# A helical minibinder against a STAS/SEC14 domain-containing protein

An isoleucine on one of the target's helices marked the spot where the binder's first and second helices converged. Small nonpolar side chains surrounded it, with charged residues close by. The target was a STAS/SEC14 domain-containing protein from Echinimonadaceae, and the design was a 79-residue minibinder.

Target sequence: MIIVRDDMPAGLIAMEAVGEVTRADYQDIIRPELERAFAHGEKVRFLYILGSQFKGFEAAALIDDAKLGIKHLGDFQRIAVVCDVKWVNHAIKLVNVATPCPVKTFAVEQETDAISWLQA

Starting binder sequence: NSDRSRRLRKFLEVLVPIHIKAILNEAKKKGLPAGETRRLFDDLEDLAYEIYEKFHDDPDFRRAFRNEMREIRAAKRAV

That isoleucine, target Ile63, was covered by binder His19, Ile23, Asp43 and Leu47. The early turns of binder helix 1 lay against a hydrophobic patch made of target Leu94, Val95, Val97 and Ala98. Binder Lys30 formed salt bridges with target Glu20 and Glu58, as did binder Asp43 with target Arg23.

Nothing here was measured; every structure and outcome is a prediction. Each candidate was made from, and compared with, the best design so far, called the reference.

## The hydrophobic patch and the charged rim

The first candidate, Arg7→Phe, left predicted binding essentially unchanged. In helix 1, the arginine had rested against target Val97, whereas the phenylalanine reached target Leu73, Val95, Ala98, Thr99 and Pro100. Its neighbours rearranged: binder Leu8 and Val14 picked up contacts, but Phe11 traded target Val95 and Ala98 for Ala66, and binder Lys30 lost its salt bridge to target Glu58. The ring may have redistributed packing more than it added any. Arg7 was retained.

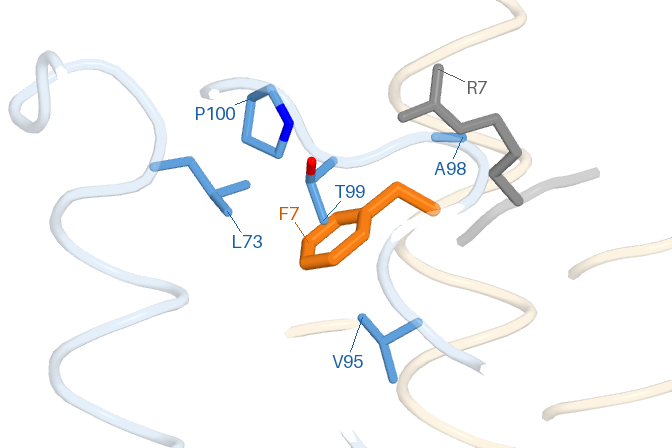
Arg7→Phe near target Leu73, Val95, Ala98, Thr99 and Pro100, with the old binder laid onto the new pose, the old side chain in gray, the new one in orange and target residues in blue. Here and below, any dashes link polar atoms that lie close in one sampled model; the text goes by what most predictions agree on, which may be fewer bonds.

With Arg4→Tyr + Glu26→Asp + Glu50→Leu + Asp60→Glu, predicted binding improved. In helix 2, Glu50 had leaned on target Lys67, and the leucine lay against both Lys67 and Lys71. A lysine carries its charge at the end of a hydrocarbon stem, so it can offer a good surface to a nonpolar partner.

In helix 1, the shorter Asp26 kept the packing and backbone hydrogen bond to target Ala59 and stayed near the like-charged Glu20, but no longer touched Glu58. Binder positions 4 and 60 had no lasting target contact before or after. Positions 26 and 50 were thus plausible sources of the gain, although neither mutation was tested alone. All four mutations entered the new reference.

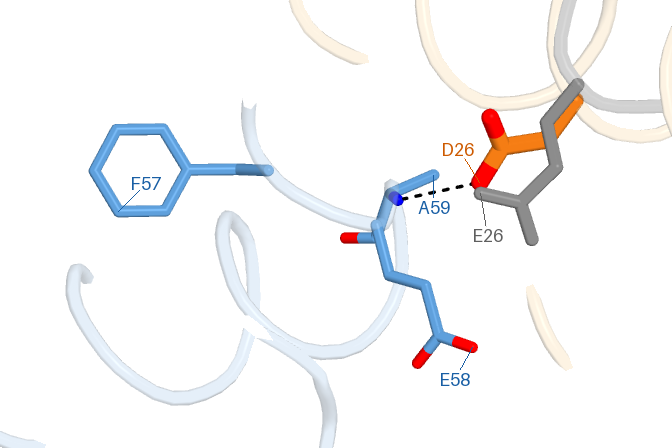
Glu26→Asp beside target Phe57, Glu58 and Ala59.

## Around target Ala59 and Ile63

His19→Tyr + Asp26→Asn + Leu44→Lys + Ile51→Gly was predicted to be severely damaging. The complex could not be modelled reliably, so only the old contacts offered clues. Binder His19 had sat on target Leu62 and Ile63, where tyrosine would need more room, and Asp26 had bonded to the target backbone. Lys44 brought a charge to a position that had grazed target Ile63. Gly51 removed the side chain covering target Ile70, and glycine also tends to loosen helices. Any of these could have contributed, and none was kept.

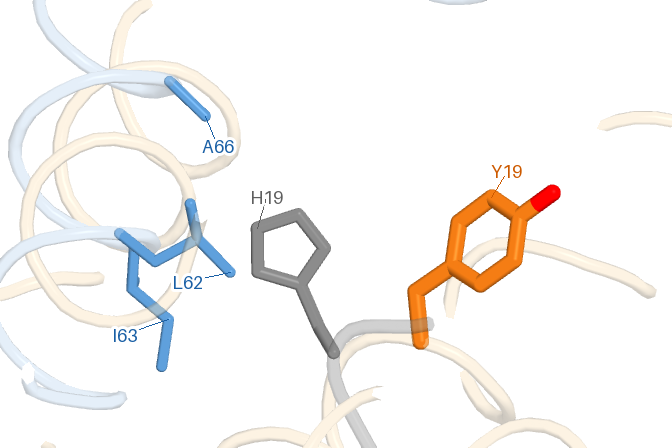
His19→Tyr near target Leu62, Ile63 and Ala66, with the variant laid onto the earlier design's pose.

Leu15→Tyr + Ile23→Phe + Asp26→Glu + Lys30→Glu greatly reduced predicted binding and was dropped. No dependable bound arrangement emerged. Reversing the charge at binder position 30 replaced the partner of target Glu20 and Glu58 with a residue likely to repel them, while Phe23 added bulk over target Ile63. Binder Leu15 had made no steady contact, and Glu26 restored the starting residue. The individual effects could not be separated.

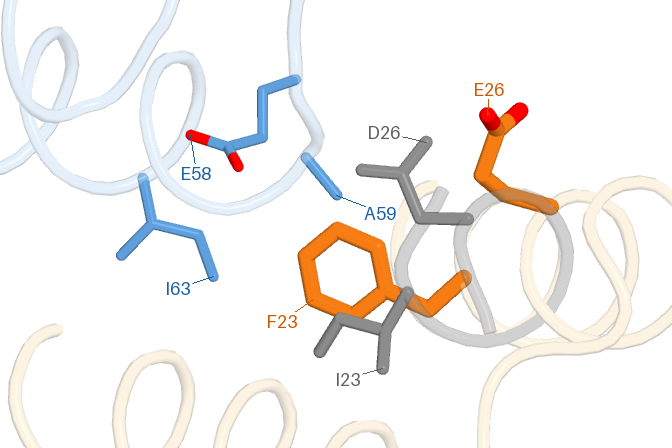
Ile23→Phe and Asp26→Glu facing target Glu58, Ala59 and Ile63.

## The beginnings of helices 1 and 2

Asp3→Glu was predicted to be tolerated. This position near the binder's amino terminus made no persistent contact with the target in either form, and the extra methylene group preserved the charge. The reference stayed as it was.

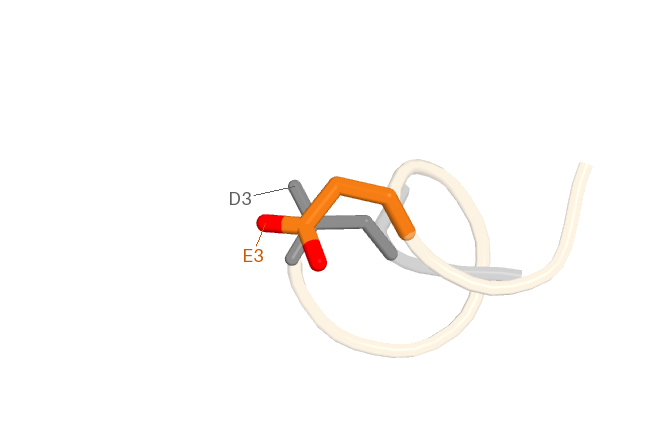
Asp3→Glu, with no target residue close enough to appear.

After Gly35→Glu, predicted binding was about the same. Glutamate generally suits a helix better than glycine, but neither residue engaged the target from this early part of helix 2. Gly35 remained.

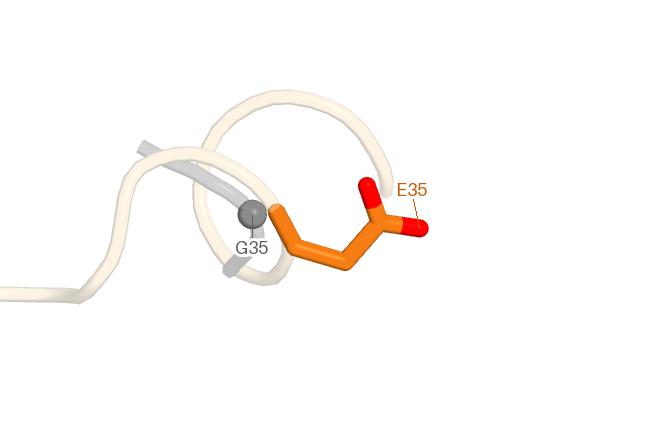
Gly35→Glu, too far from the target for any of its residues to be shown.

## Helix 2 along target Lys67

Leu50→Pro reduced predicted binding. The leucine's packing against target Lys67 and Lys71 disappeared, and the proline found no steady partner. One turn along, binder Lys54 also lost target Ile70, although binder Leu40 gained a contact with target Ile63. Proline lacks the backbone NH needed for a helical hydrogen bond, so the cost may have combined lost packing with a disturbed helix. Leu50 was kept.

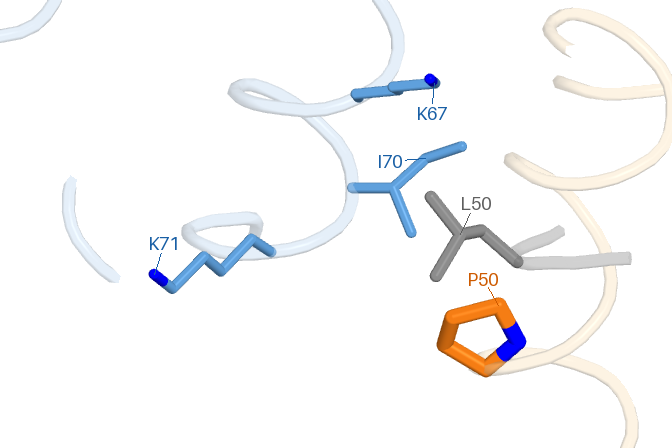
Leu50→Pro opposite target Lys67, Ile70 and Lys71.

For Leu15→Ile + Ile23→Leu + Leu44→Ala + Leu47→Ile, the predicted damage was large. The binder could not be placed with confidence. In the reference, Ile23 had packed against target Ile63 and Leu47 against target Ala66 and Lys67, while Leu44 only brushed the target and Leu15 had no regular partner there. Every replacement was still nonpolar, which suggested that branching and volume mattered, either at the interface or between the binder's own helices. The candidate was discarded.

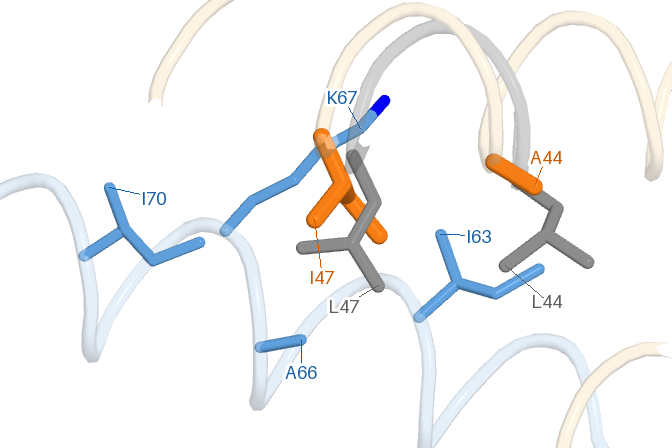
Leu47→Ile and Leu44→Ala alongside target Ile63, Ala66, Lys67 and Ile70.

Asp26→Gln + Asp43→Glu + Leu47→Asp + Leu50→Tyr sharply reduced predicted binding, so the reference stood. There was no trustworthy model of the new contacts. Asp47 put a carboxylate where leucine had covered target Ala66 and Lys67; despite the nearby positive charge, stripping water from that group could be costly. Lengthening binder Asp43 might also have upset its salt bridge to target Arg23 and its fit against Ile63. Positions 26 and 50 grew as well, leaving the cause unresolved.

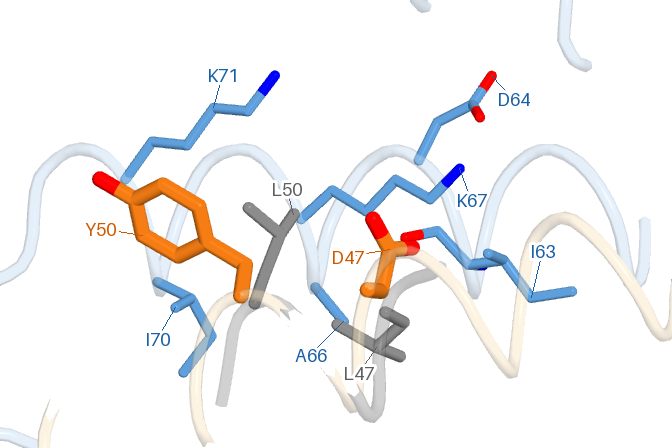
Leu47→Asp and Leu50→Tyr near target Ile63, Ala66, Lys67, Ile70 and Lys71, with the variant laid onto the earlier design's pose.

## Across helices 1 and 2

Leu8→Ala + Val14→Lys + Leu40→Gly + Leu47→Val was predicted to be strongly damaging. In helix 1, Ala8 lost a marginal contact with target Val97, and Lys14 gave up the valine's packing against target Leu94. In helix 2, Gly40 lost target Ala60 and merely skimmed Ile63, while Val47 held target Lys67 but no longer reached Ala66. A new contact between binder Ile18 and target Lys93 apparently fell short of compensating. Thinner hydrophobic packing along both helices was the likely explanation, and the mutations were set aside.

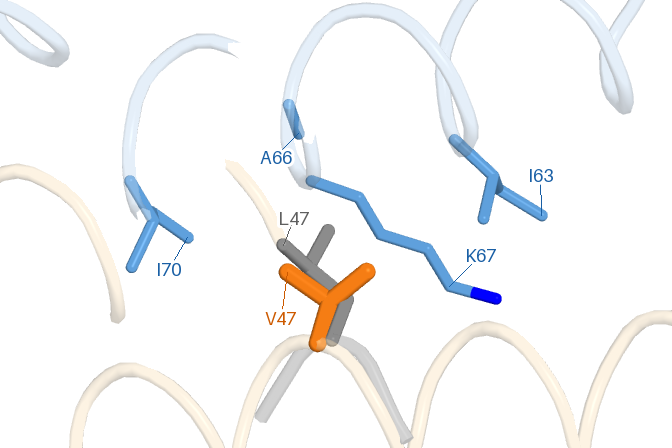
Leu47→Val next to target Ile63, Ala66, Lys67 and Ile70.

Arg38→Lys made no appreciable difference to predicted binding. The exchange conserved a positive charge in helix 2, at a position where neither side chain held a contact with the target. It was not carried forward.

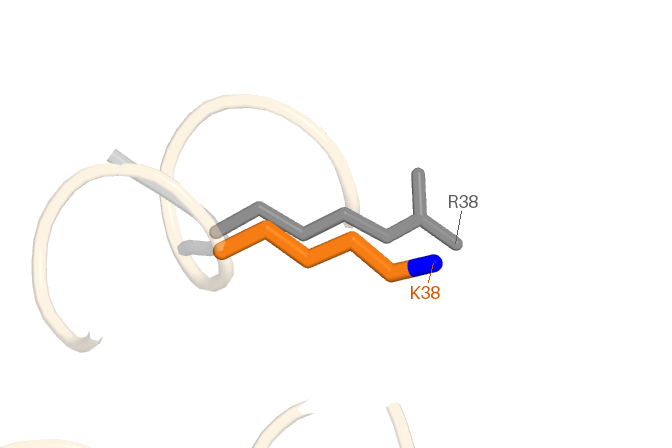
Arg38→Lys, with no target residue near enough to be drawn.

With Asp26→Arg + Leu40→Phe + Leu44→Arg + Leu50→Tyr, predicted binding fell far below that of the reference, which was retained. The binding geometry was too uncertain to read. All four side chains had grown, at positions facing target Ala59, Ala60, Ile63 and the Lys67–Lys71 pair respectively, so crowding was a reasonable guess. Arginine at binder position 26 might have looked attractive near target Glu20, but its side chain cannot accept a hydrogen bond from the backbone as aspartate can.

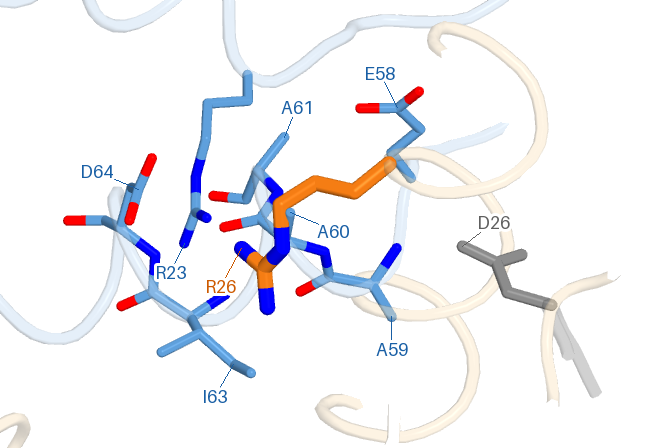
Asp26→Arg near target Arg23, Glu58, Ala59, Ala60 and Ile63, with the variant laid onto the earlier design's pose.

## The centre of the interface

Ile23→Phe on its own was predicted to be highly damaging. The isoleucine had packed against target Ile63, and the phenylalanine touched both Ile63 and Ala59. Elsewhere, binder Tyr4 gained a hydrogen bond to the backbone of target Ala98, and binder Leu44 settled against target Ile63. These added contacts did not explain the loss. Possibly the rigid ring fitted poorly in a space suited to a compact side chain. The result did suggest that Phe23 could have sufficed to harm the earlier candidate containing it. Ile23 stayed.

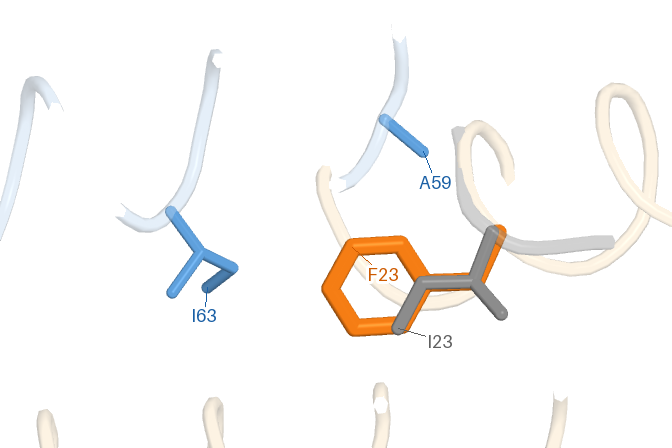
Ile23→Phe against target Ala59 and Ile63.

Val14→Glu + Asp26→Ser + Asp43→Leu + Leu47→Asn brought a steep reduction in predicted binding and was not adopted. No convincing complex was obtained. Polar groups replaced the nonpolar side chains that had met target Leu94 and Ala66, while Leu43 could not form a salt bridge with target Arg23. Serine may also have been too short to reach the backbone of target Ala59. The chemistry seemed mismatched in several places at once.

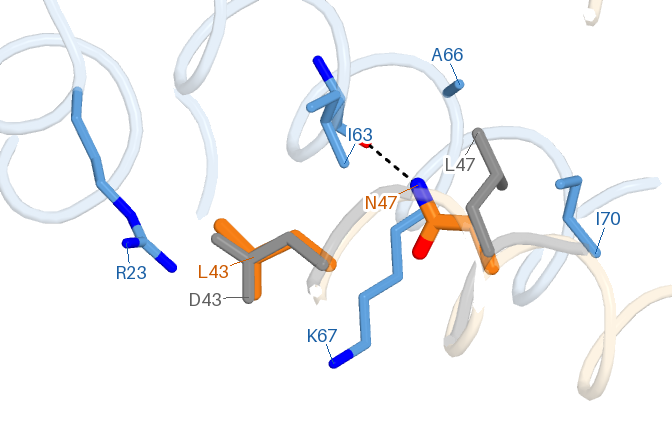
Leu47→Asn and Asp43→Leu among target Arg23, Ile63, Ala66, Lys67 and Ile70.

## The middle of helix 1

Pro17→Glu was predicted to be advantageous. Neither residue had a steady contact with the target, but new packing appeared elsewhere: binder Tyr4 met target Val97, binder Ile18 met target Trp87, and binder Lys54 met target Leu73. Removing a mid-helix proline restores a backbone hydrogen-bond donor, and this may have let helix 1 relax and the whole binder seat more closely. The candidate became the reference.

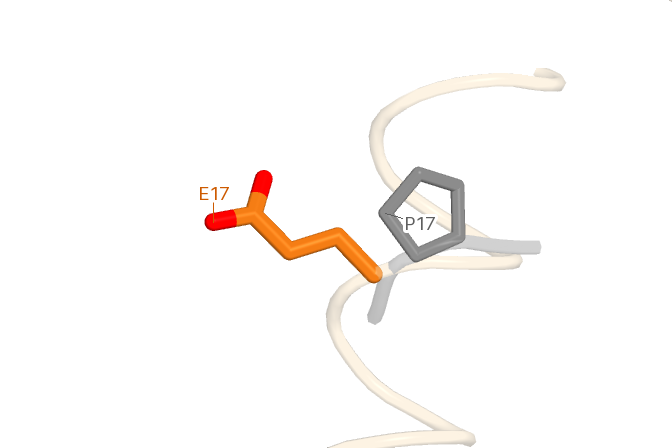
Pro17→Glu, with no target residue within drawing distance.

Ala22→Ser left predicted binding about level with this reference. Both side chains rested on target Ala59. Serine is only a little larger than alanine, and its hydroxyl seemed to be accommodated without adding a useful interaction. Ala22 was kept.

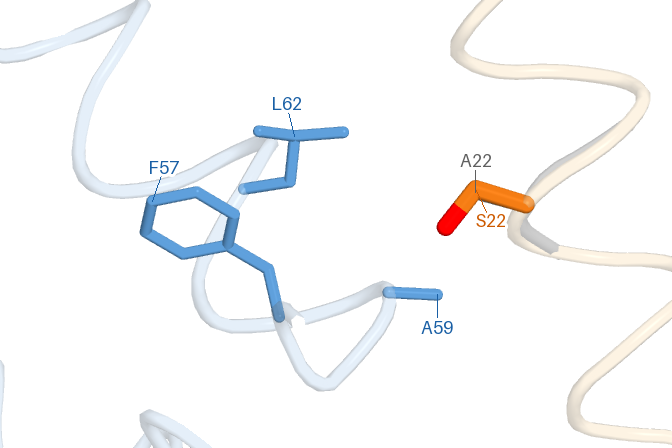
Ala22→Ser beside target Phe57, Ala59 and Leu62.

## The whole interface

The best design overall carried Arg4→Tyr + Pro17→Glu + Glu26→Asp + Glu50→Leu + Asp60→Glu. Its predicted binding was greatly improved over the start, and its interface was modelled with confidence.

Final binder sequence: NSDYSRRLRKFLEVLVEIHIKAILNDAKKKGLPAGETRRLFDDLEDLAYLIYEKFHDDPEFRRAFRNEMREIRAAKRAV

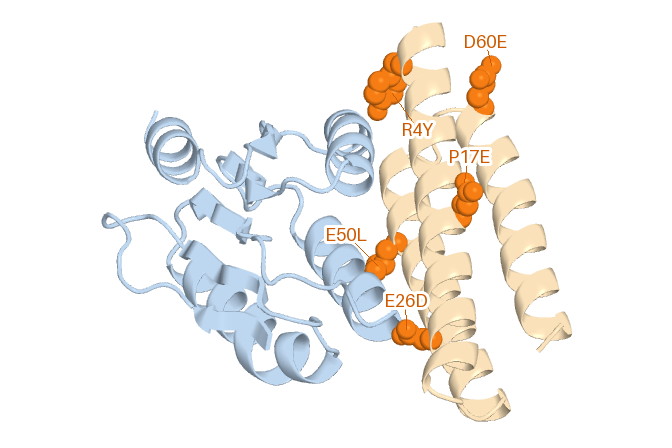
The final complex, with the target in pale blue, the binder in pale orange and the side chains that differ from the start as orange spheres.

The predictions favored closely fitting, mostly nonpolar side chains at the centre: binder His19 and Ile23 over target Ile63, a small residue at position 22 against target Ala59, Leu40 on target Ala60, and Leu47, Leu50 and Ile51 along the target helix from Ala66 to Lys71. Binder Phe11 and Val14 covered the patch around target Leu94. At the rim, the favored design had a hydrogen-bond acceptor at position 26 for the backbone of target Ala59, a positive charge at 30 for target Glu20 and Glu58, and aspartates at 43 and 46 for target Lys67, with Asp43 also pairing with target Arg23. Many of these preferences rested on modelled contacts and grouped mutations, and so remained tentative.

Single mutations argued most directly against phenylalanine at binder position 23 and against proline at 17 or 50. Combinations that shrank, enlarged or added charge to the nonpolar face also fared poorly, while the substitutions at 3, 35 and 38 changed little. Overall, the predictions favored uninterrupted helices presenting a snug hydrophobic face, bordered by charges complementary to the target's.